Student: How does a nanobody grip a site where greasy proline, leucine and tryptophan side chains lie among charged groups and exposed backbone? The target is a protease inhibitor I42 family protein from Bacteroidota, possibly one domain of it.

Target sequence: MRLLIYTLLLLSCLGFSCSNKPAGKSWDSGISPSQTRVIRLTCQPSVEVNTNDSLILRFAERPGRGYNWILATPDTSLTCLKSAGEFRLETVDLDDPEQPVEFRFQAVDEGEEILIFRYLRPWELTKPAFDSCRIAVTIR

Starting nanobody: QVQLVESGGGLVQAGGSLRLSCAASGSIQNFRFVGWYRQAPGKQRELVAAIYNGAFFIYADSVKGRFTLSRDNAKNTVYLQMNSLKPEDTAVYYCNVLIGWFYWGQGTQVTVSS

Co-folded model of the target and the binder:
């Protein structure tokens, strides 16, 4: 879990001149909520986002075999992220293709959150999950 | 957030019947998974019966032929009809749904006396 993605993002930002920001009042130029970003990821060890960013995690699942990604982190334990719902196809293709699922969040406060996703059959909760994903989210 | 309200538990003699109900605040036909787990004292929670993807019915072997799961989409309610009850069926029964999270009801006690 490391700074590599962080480093690549920082290097991309450092490769551009930050002096290109529009001139204006500080409330117009630097901290405007109208510049809310949407950060799209699959599983990775960590991510850094800003307050008011949207975070979208996209996974592939095989629901025709009963395997679904679920968010194991309880909704009530989230303090800096707010769940903004999920997207799943309503129909399950019984030919067992991979189908997408998205988990959507809004960063509402500074801090750190750990998101844990598990890949399992929902009728087999006492068995070890087939796969998992842990993401450390830092919100600035 | 989904709210689940269970009802229908109680004390019954062996061989008797109960019907459990679980009313949900969301449309149950949109849930990937909806059903019942149970937990007896000192035991792990175990599957009883569920509907997966609106059409695939799953029953634990210990309840097949005795329990029947059904739903009423207009009332957003899932029912568990429990017939031929045995003392081994004594447990707290939990309604459970999957959207992104698993949501659990508070549980309803079923006690089967011999």
């Amino acid at each position: 879990m490391r700074l590599l993605i962080y480093t690549l993002l920082l290097l991309s930002c450092l490769g551009f001149s930050c002096s290109n920001k529009p001139a204006g009042k500080s409330w117009d130029s630097g901290i405007s909520p109208s510049q809310t970003r949407v950060i799209r990821l699959t599983c990775q060890p960590s991510v850094e986002v800003n307050t008011n960013d949207s975070l979208i995690l996209r996974f592939a699942e095989r629901p025709g075999r009963g395997y679904n990604w679920i968010l194991a982190t309880p909704d009530t334990s989230l303090t800096c992220l707010k769940s903004a719902g999920e997207f799943r196809l309503e129909t399950v293709d019984l030919d067992d293709p991979e189908q997408p699922v998205e988990f959507r969040f809004q960063a509402v406060d500074e801090g750190e959150e750990i998101l844990i996703f598990r890949y399992l059959r929902p009728w087999e909760l006492t068995k070890p999950a087939f796969d998992s994903c842990r993401i450390a989210v830092t919100i600035r | 957030q989904v709210q689940l309200v269970e009802s229908g538990g109680g004390l019954v003699q062996a061989g008797g019947s109960l019907r459990l109900s679980c009313a949900a605040s969301g449309s149950i036909q949109n849930f990937r998974f909806v059903g019942w787990y149970r937990q007896a004292p000192g035991k792990q929670r175990e599957l009883v019966a569920a509907i997966y993807n609106g059409a695939f019915f799953i029953y634990a072997d210990s309840v097949k032929g005795r329990f029947t799961l059904s739903r009423d989409n207009a009332k957003n309610t899932v029912y568990l009809q429990m017939n031929s009850l045995k003392p081994e069926d004594t447990a707290v029964y939990y309604c459970n749904v999957l959207i992104g999270w698993f949501y659990w009801g508070q549980g309803t006690q079923v006690t089967v006396s011999s």

Tutor: It has to cover the nonpolar patches while giving partners to the polar groups it buries. All structures and binding changes here are computed predictions, not observations. Numbering runs sequentially along each chain, without an antibody scheme. Every mutation is in the binder, and each variant is compared with the reference, the best design so far.

Student: F33 in CDR1 lies against target P122 and W123. Does F33Y improve binding, or is it a liability?

Tutor: Neither; it's predicted to be neutral. Tyrosine covers the same residues, so the ring probably does the work and the hydroxyl adds little.

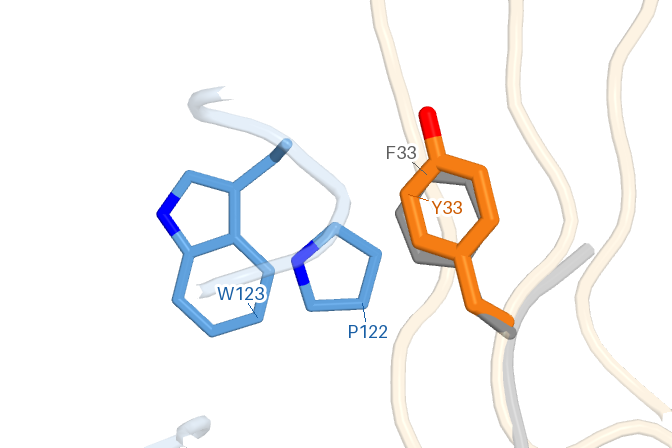
F33Y beside target P122 and W123, with the old side chain gray, the new one orange and target residues blue. In every panel, a dashed line is a polar contact in that particular model; only those that persist from model to model count as bonds in the text.

Student: W101 in CDR3 touches target L71, D75, L78 and S83 and hydrogen-bonds to the T73 backbone. Is W101Y tolerated without loss of affinity?

Tutor: Yes, with predicted affinity about unchanged. Tyrosine keeps only the L71 contact, suggesting that tryptophan's broader reach is worth less than it looks.

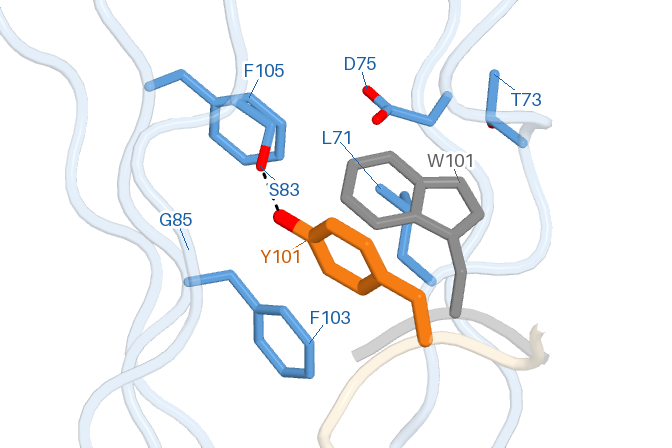
W101Y with target L71, T73, D75 and S83.

Student: I'm thinking about N30S in CDR1, where the asparagine just grazes target E90. Worth it?

Tutor: Not for binding; no change is expected. Serine makes no lasting contact, but there is apparently little to lose at this edge.

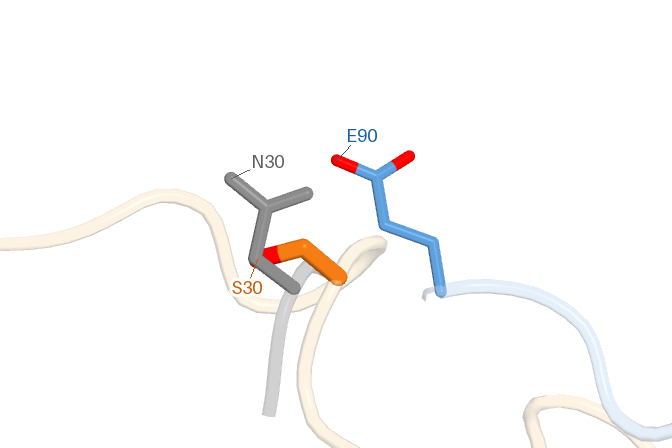
N30S near target E90.

Student: N53 in CDR2 rests against target V92. Does N53G help or hurt?

Tutor: Neither, according to the prediction. Glycine hardly reaches V92, so that contact seems dispensable.

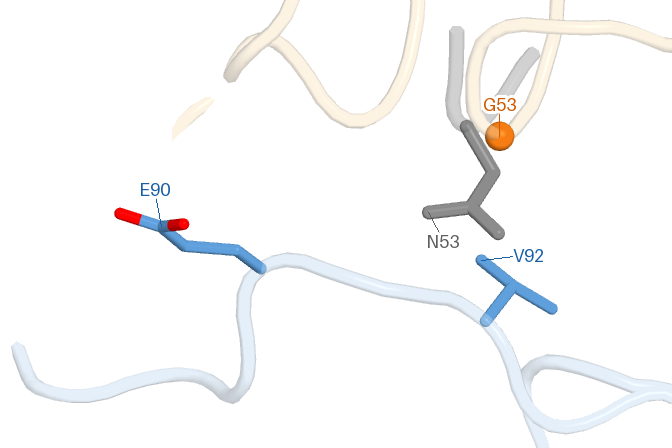
N53G with target E90 and V92.

Student: F102 in CDR3 sits on target I70, P122 and L125. Is F102I tolerated?

Tutor: Yes, modelled affinity holds. Isoleucine loses P122 but still meets I70 and L125. A branched hydrocarbon seems to serve this greasy patch about as well as a ring.

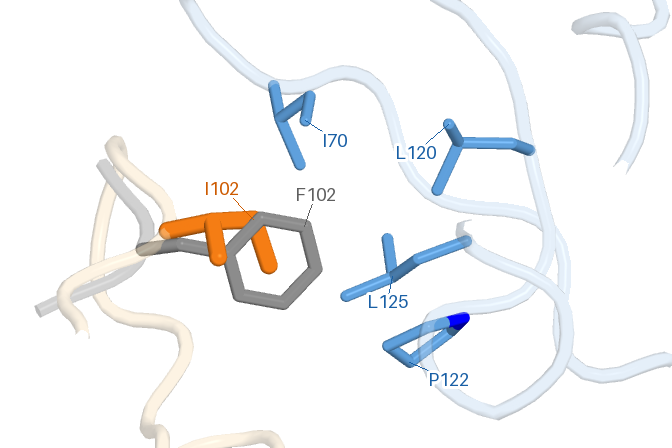
F102I among target I70, L120, P122 and L125.

Student: Would F102Y, putting a hydroxyl on that same ring, be worth making?

Tutor: Probably not; binding is predicted to fall. Tyrosine keeps the old contacts, adds target L120 and hydrogen-bonds to the P122 backbone. Elsewhere, binder I99 loses its backbone hydrogen bond to target R88, and binder W101 leaves target L78. The R88 bond also disappears with the neutral F102I, so it is a poor explanation. Perhaps burying the hydroxyl costs more than its new bond repays.

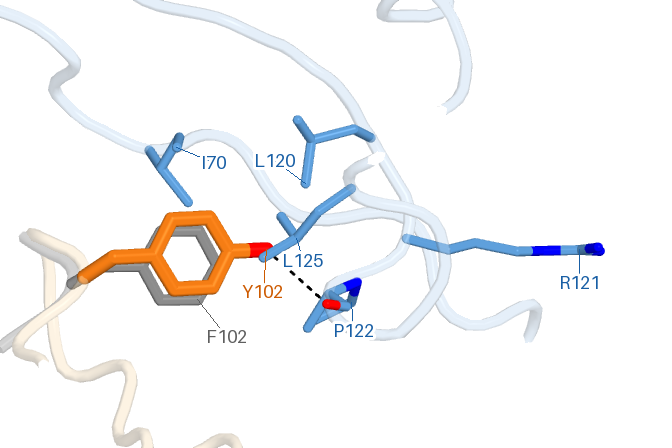
F102Y with target I70, L120, P122 and L125.

Student: R32 in CDR1 forms a salt bridge with target E61, hydrogen-bonds to N68 and the L89 backbone, and touches P63 and V92. It also lies near the target's positive R88. Is R32F an improvement or a liability?

Tutor: A severe liability in the prediction. The complex has no reliable arrangement, so I can't describe new contacts. Phenylalanine supplies neither charge nor side-chain hydrogen bonds, which probably outweighs any relief from repulsion.

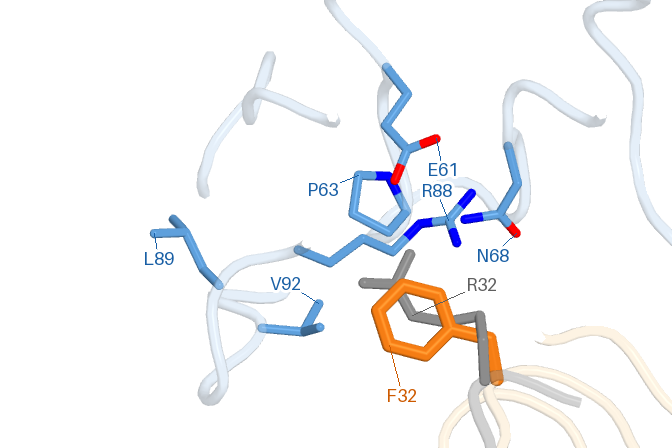
R32F with target E61, P63, N68 and R88.

Student: Y52 in CDR2 nestles against target P63, G66, P122 and W123, hydrogen-bonding to N68 and the P63 backbone. Can it become Y52D without losing affinity?

Tutor: No, predicted affinity drops sharply, and the binder's placement becomes uncertain. Aspartate is probably too short for those partners, and its charge is ill suited to proline and tryptophan rings.

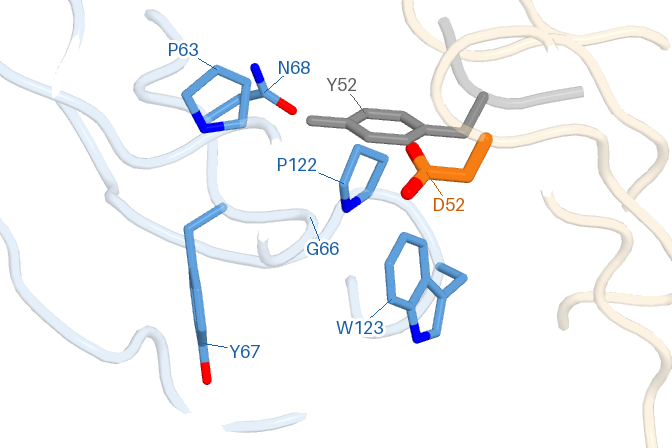
Y52D with target P63, G66, N68, P122 and W123.

Student: What about Y52L, offering those same target residues a nonpolar side chain? Worth it?

Tutor: Probably not; a large loss is expected, again without a trustworthy binding arrangement. Greasiness alone seems insufficient. The site may need tyrosine's flat ring, its hydroxyl or both; these variants don't separate them.

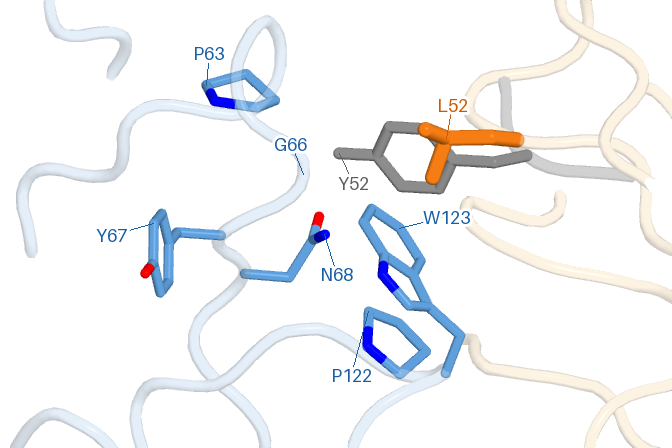
Y52L with target P63, G66, N68, P122 and W123.

Student: G100 in CDR3 uses its backbone to hydrogen-bond with target E86 and the L71 backbone. Does G100N improve binding or weaken it?

Tutor: Neither; the computed result is neutral. Both bonds survive, while asparagine hydrogen-bonds to target S83 and touches E86 and F103. There seems to be room for a side chain, but little reward.

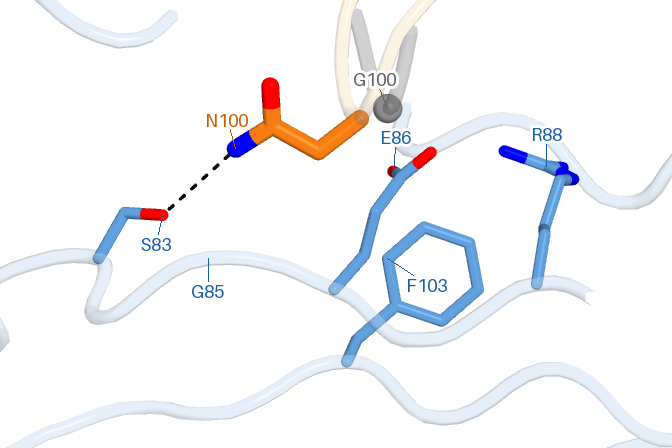
G100N with target S83, E86 and F103.

Student: Back to R32, with its salt bridge to target E61 and hydrogen bond to N68. Is R32Q, polar but uncharged, tolerated?

Tutor: No, much of the predicted affinity is lost. Glutamine leaves both partners and instead lies against target R88, hydrogen-bonding to it. Together with R32F, this suggests that arginine's positive charge and reach matter more than the nearby repulsion.

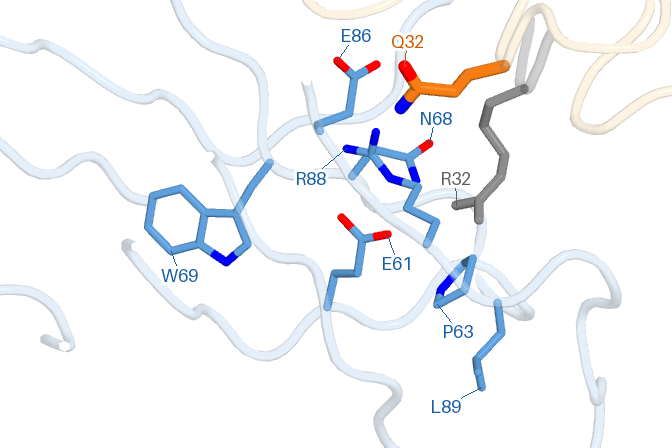
R32Q with target E61, N68 and R88.

Student: I'm considering W101R, where tryptophan touches target L71, D75, L78 and S83 and bonds to the T73 backbone. Worth it?

Tutor: Probably, yes. A gain in binding is predicted, and this variant becomes the reference. Arginine keeps L71 and the T73 bond, gives up L78 and S83, touches P74 and forms a salt bridge with D75. That charge pairing is the likely benefit, as neither tryptophan nor tyrosine can offer it.

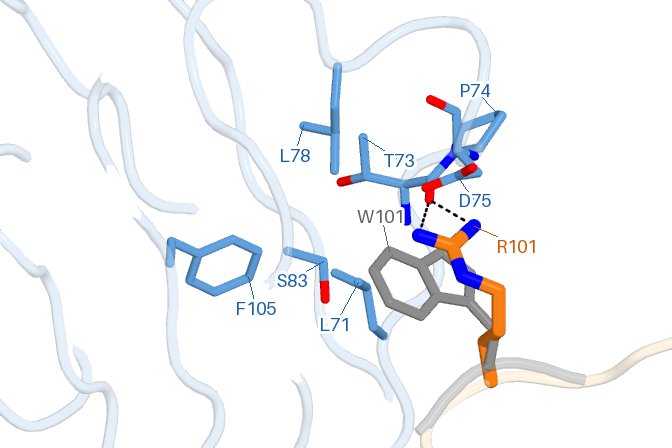
W101R with target L71, T73, P74 and D75.

Student: With R101 in place, N96 in CDR3 has no persistent contact with the target. Is N96Y an asset or a liability?

Tutor: It's a predicted liability. Tyrosine reaches target L125, so the contacts don't explain the loss. The ring might crowd neighboring binder residues, but that is a guess.

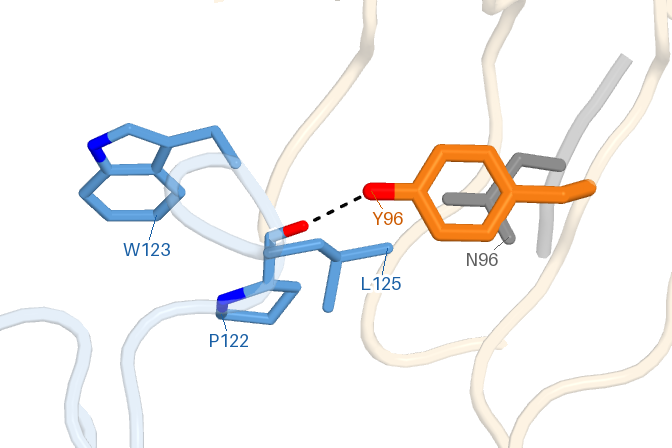
N96Y near target P122, W123 and L125.

Student: Y52 still lies between target P63 and W123, bonded to N68. Is Y52D tolerated in the R101 background?

Tutor: No, computed affinity again falls steeply. Aspartate retains only the W123 contact, and tyrosine's hydrogen bonds are gone. The salt bridge to target D75 apparently cannot compensate.

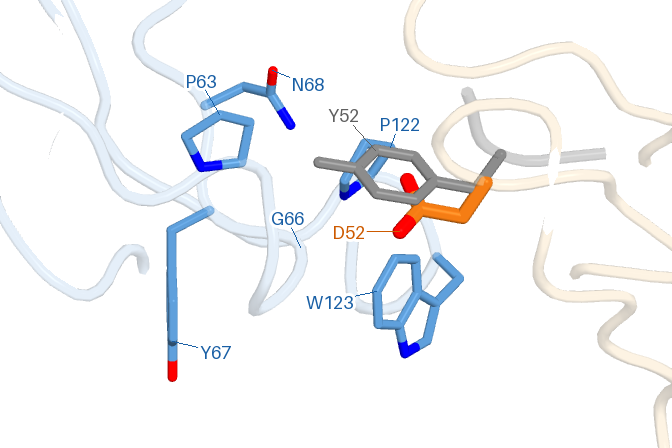
Y52D in the R101 background, with target P63, N68, P122 and W123.

Student: How about G100M, where glycine's backbone bonds to target L71 and E86? Worth it?

Tutor: Not for binding; little change is expected. Methionine keeps the L71 backbone bond and leans on L71, E86 and F103. The E86 bond goes, while binder I99 regains its bond to target R88. As with asparagine, extra contact brings no evident benefit.

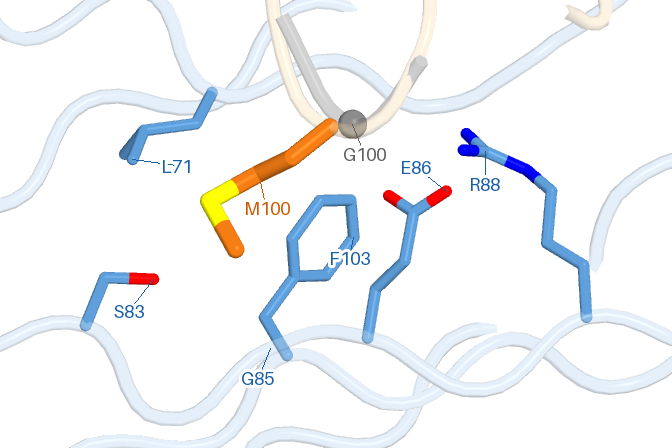
G100M with target L71, E86 and F103.

Student: In the reference, I99 in CDR3 only brushes target E86. Does I99K improve binding, or is it a liability?

Tutor: It improves predicted binding and becomes the reference. Lysine also scarcely reaches E86 and shows no salt bridge, so direct contacts don't explain the gain. Longer-range attraction to the target's acidic residues is one possibility.

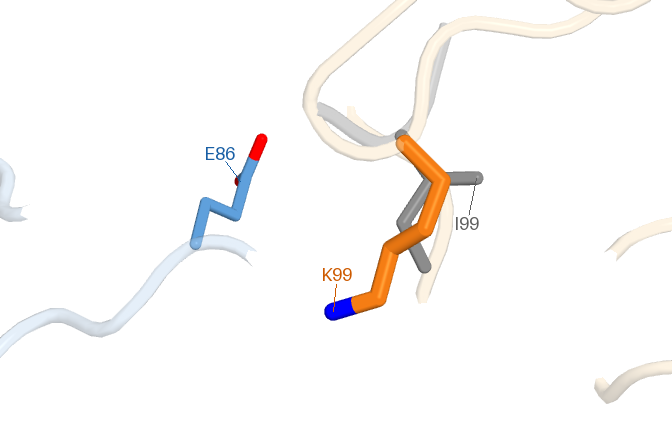
I99K near target E86.

Student: Which design comes out best overall?

Tutor: The one carrying W101R and I99K. It is predicted to bind far better than the starting nanobody, and its interface is modelled with confidence.

Final nanobody: QVQLVESGGGLVQAGGSLRLSCAASGSIQNFRFVGWYRQAPGKQRELVAAIYNGAFFIYADSVKGRFTLSRDNAKNTVYLQMNSLKPEDTAVYYCNVLKGRFYWGQGTQVTVSS

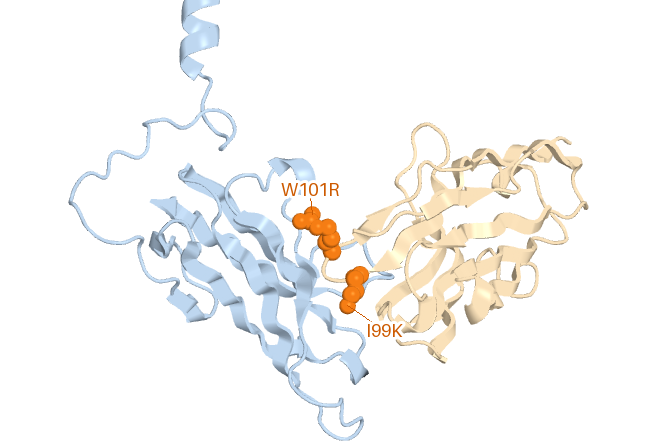
The whole final complex, with the target pale blue, the binder pale orange and the side chains that differ from the start as orange spheres.

Student: So what does this target want from a binder?

Tutor: The predictions favor keeping two anchors: binder R32, pairing with target E61 and hydrogen-bonding to N68, and binder Y52, fitting among target P63, P122 and W123 with its hydrogen bonds intact. They also favor positive charge in CDR3, with arginine at 101 facing target D75 and lysine at 99 near target E86.

At binder 102 they favor a nonpolar side chain, phenylalanine or isoleucine, over target I70 and L125. Binder 33 accepts phenylalanine or tyrosine against target P122 and W123, while 100 keeps its backbone bond to target L71 with glycine, asparagine or methionine. Binder Y37, L47, I58, L98 and W104 complete the nonpolar cover, though no variant tests them, and 30 and 53 tolerate smaller residues.

The changes to avoid are removing the charge at binder 32, putting aspartate or leucine at 52, and introducing tyrosine at 96 or 102. On this surface, additional contacts alone do not reliably improve predicted binding.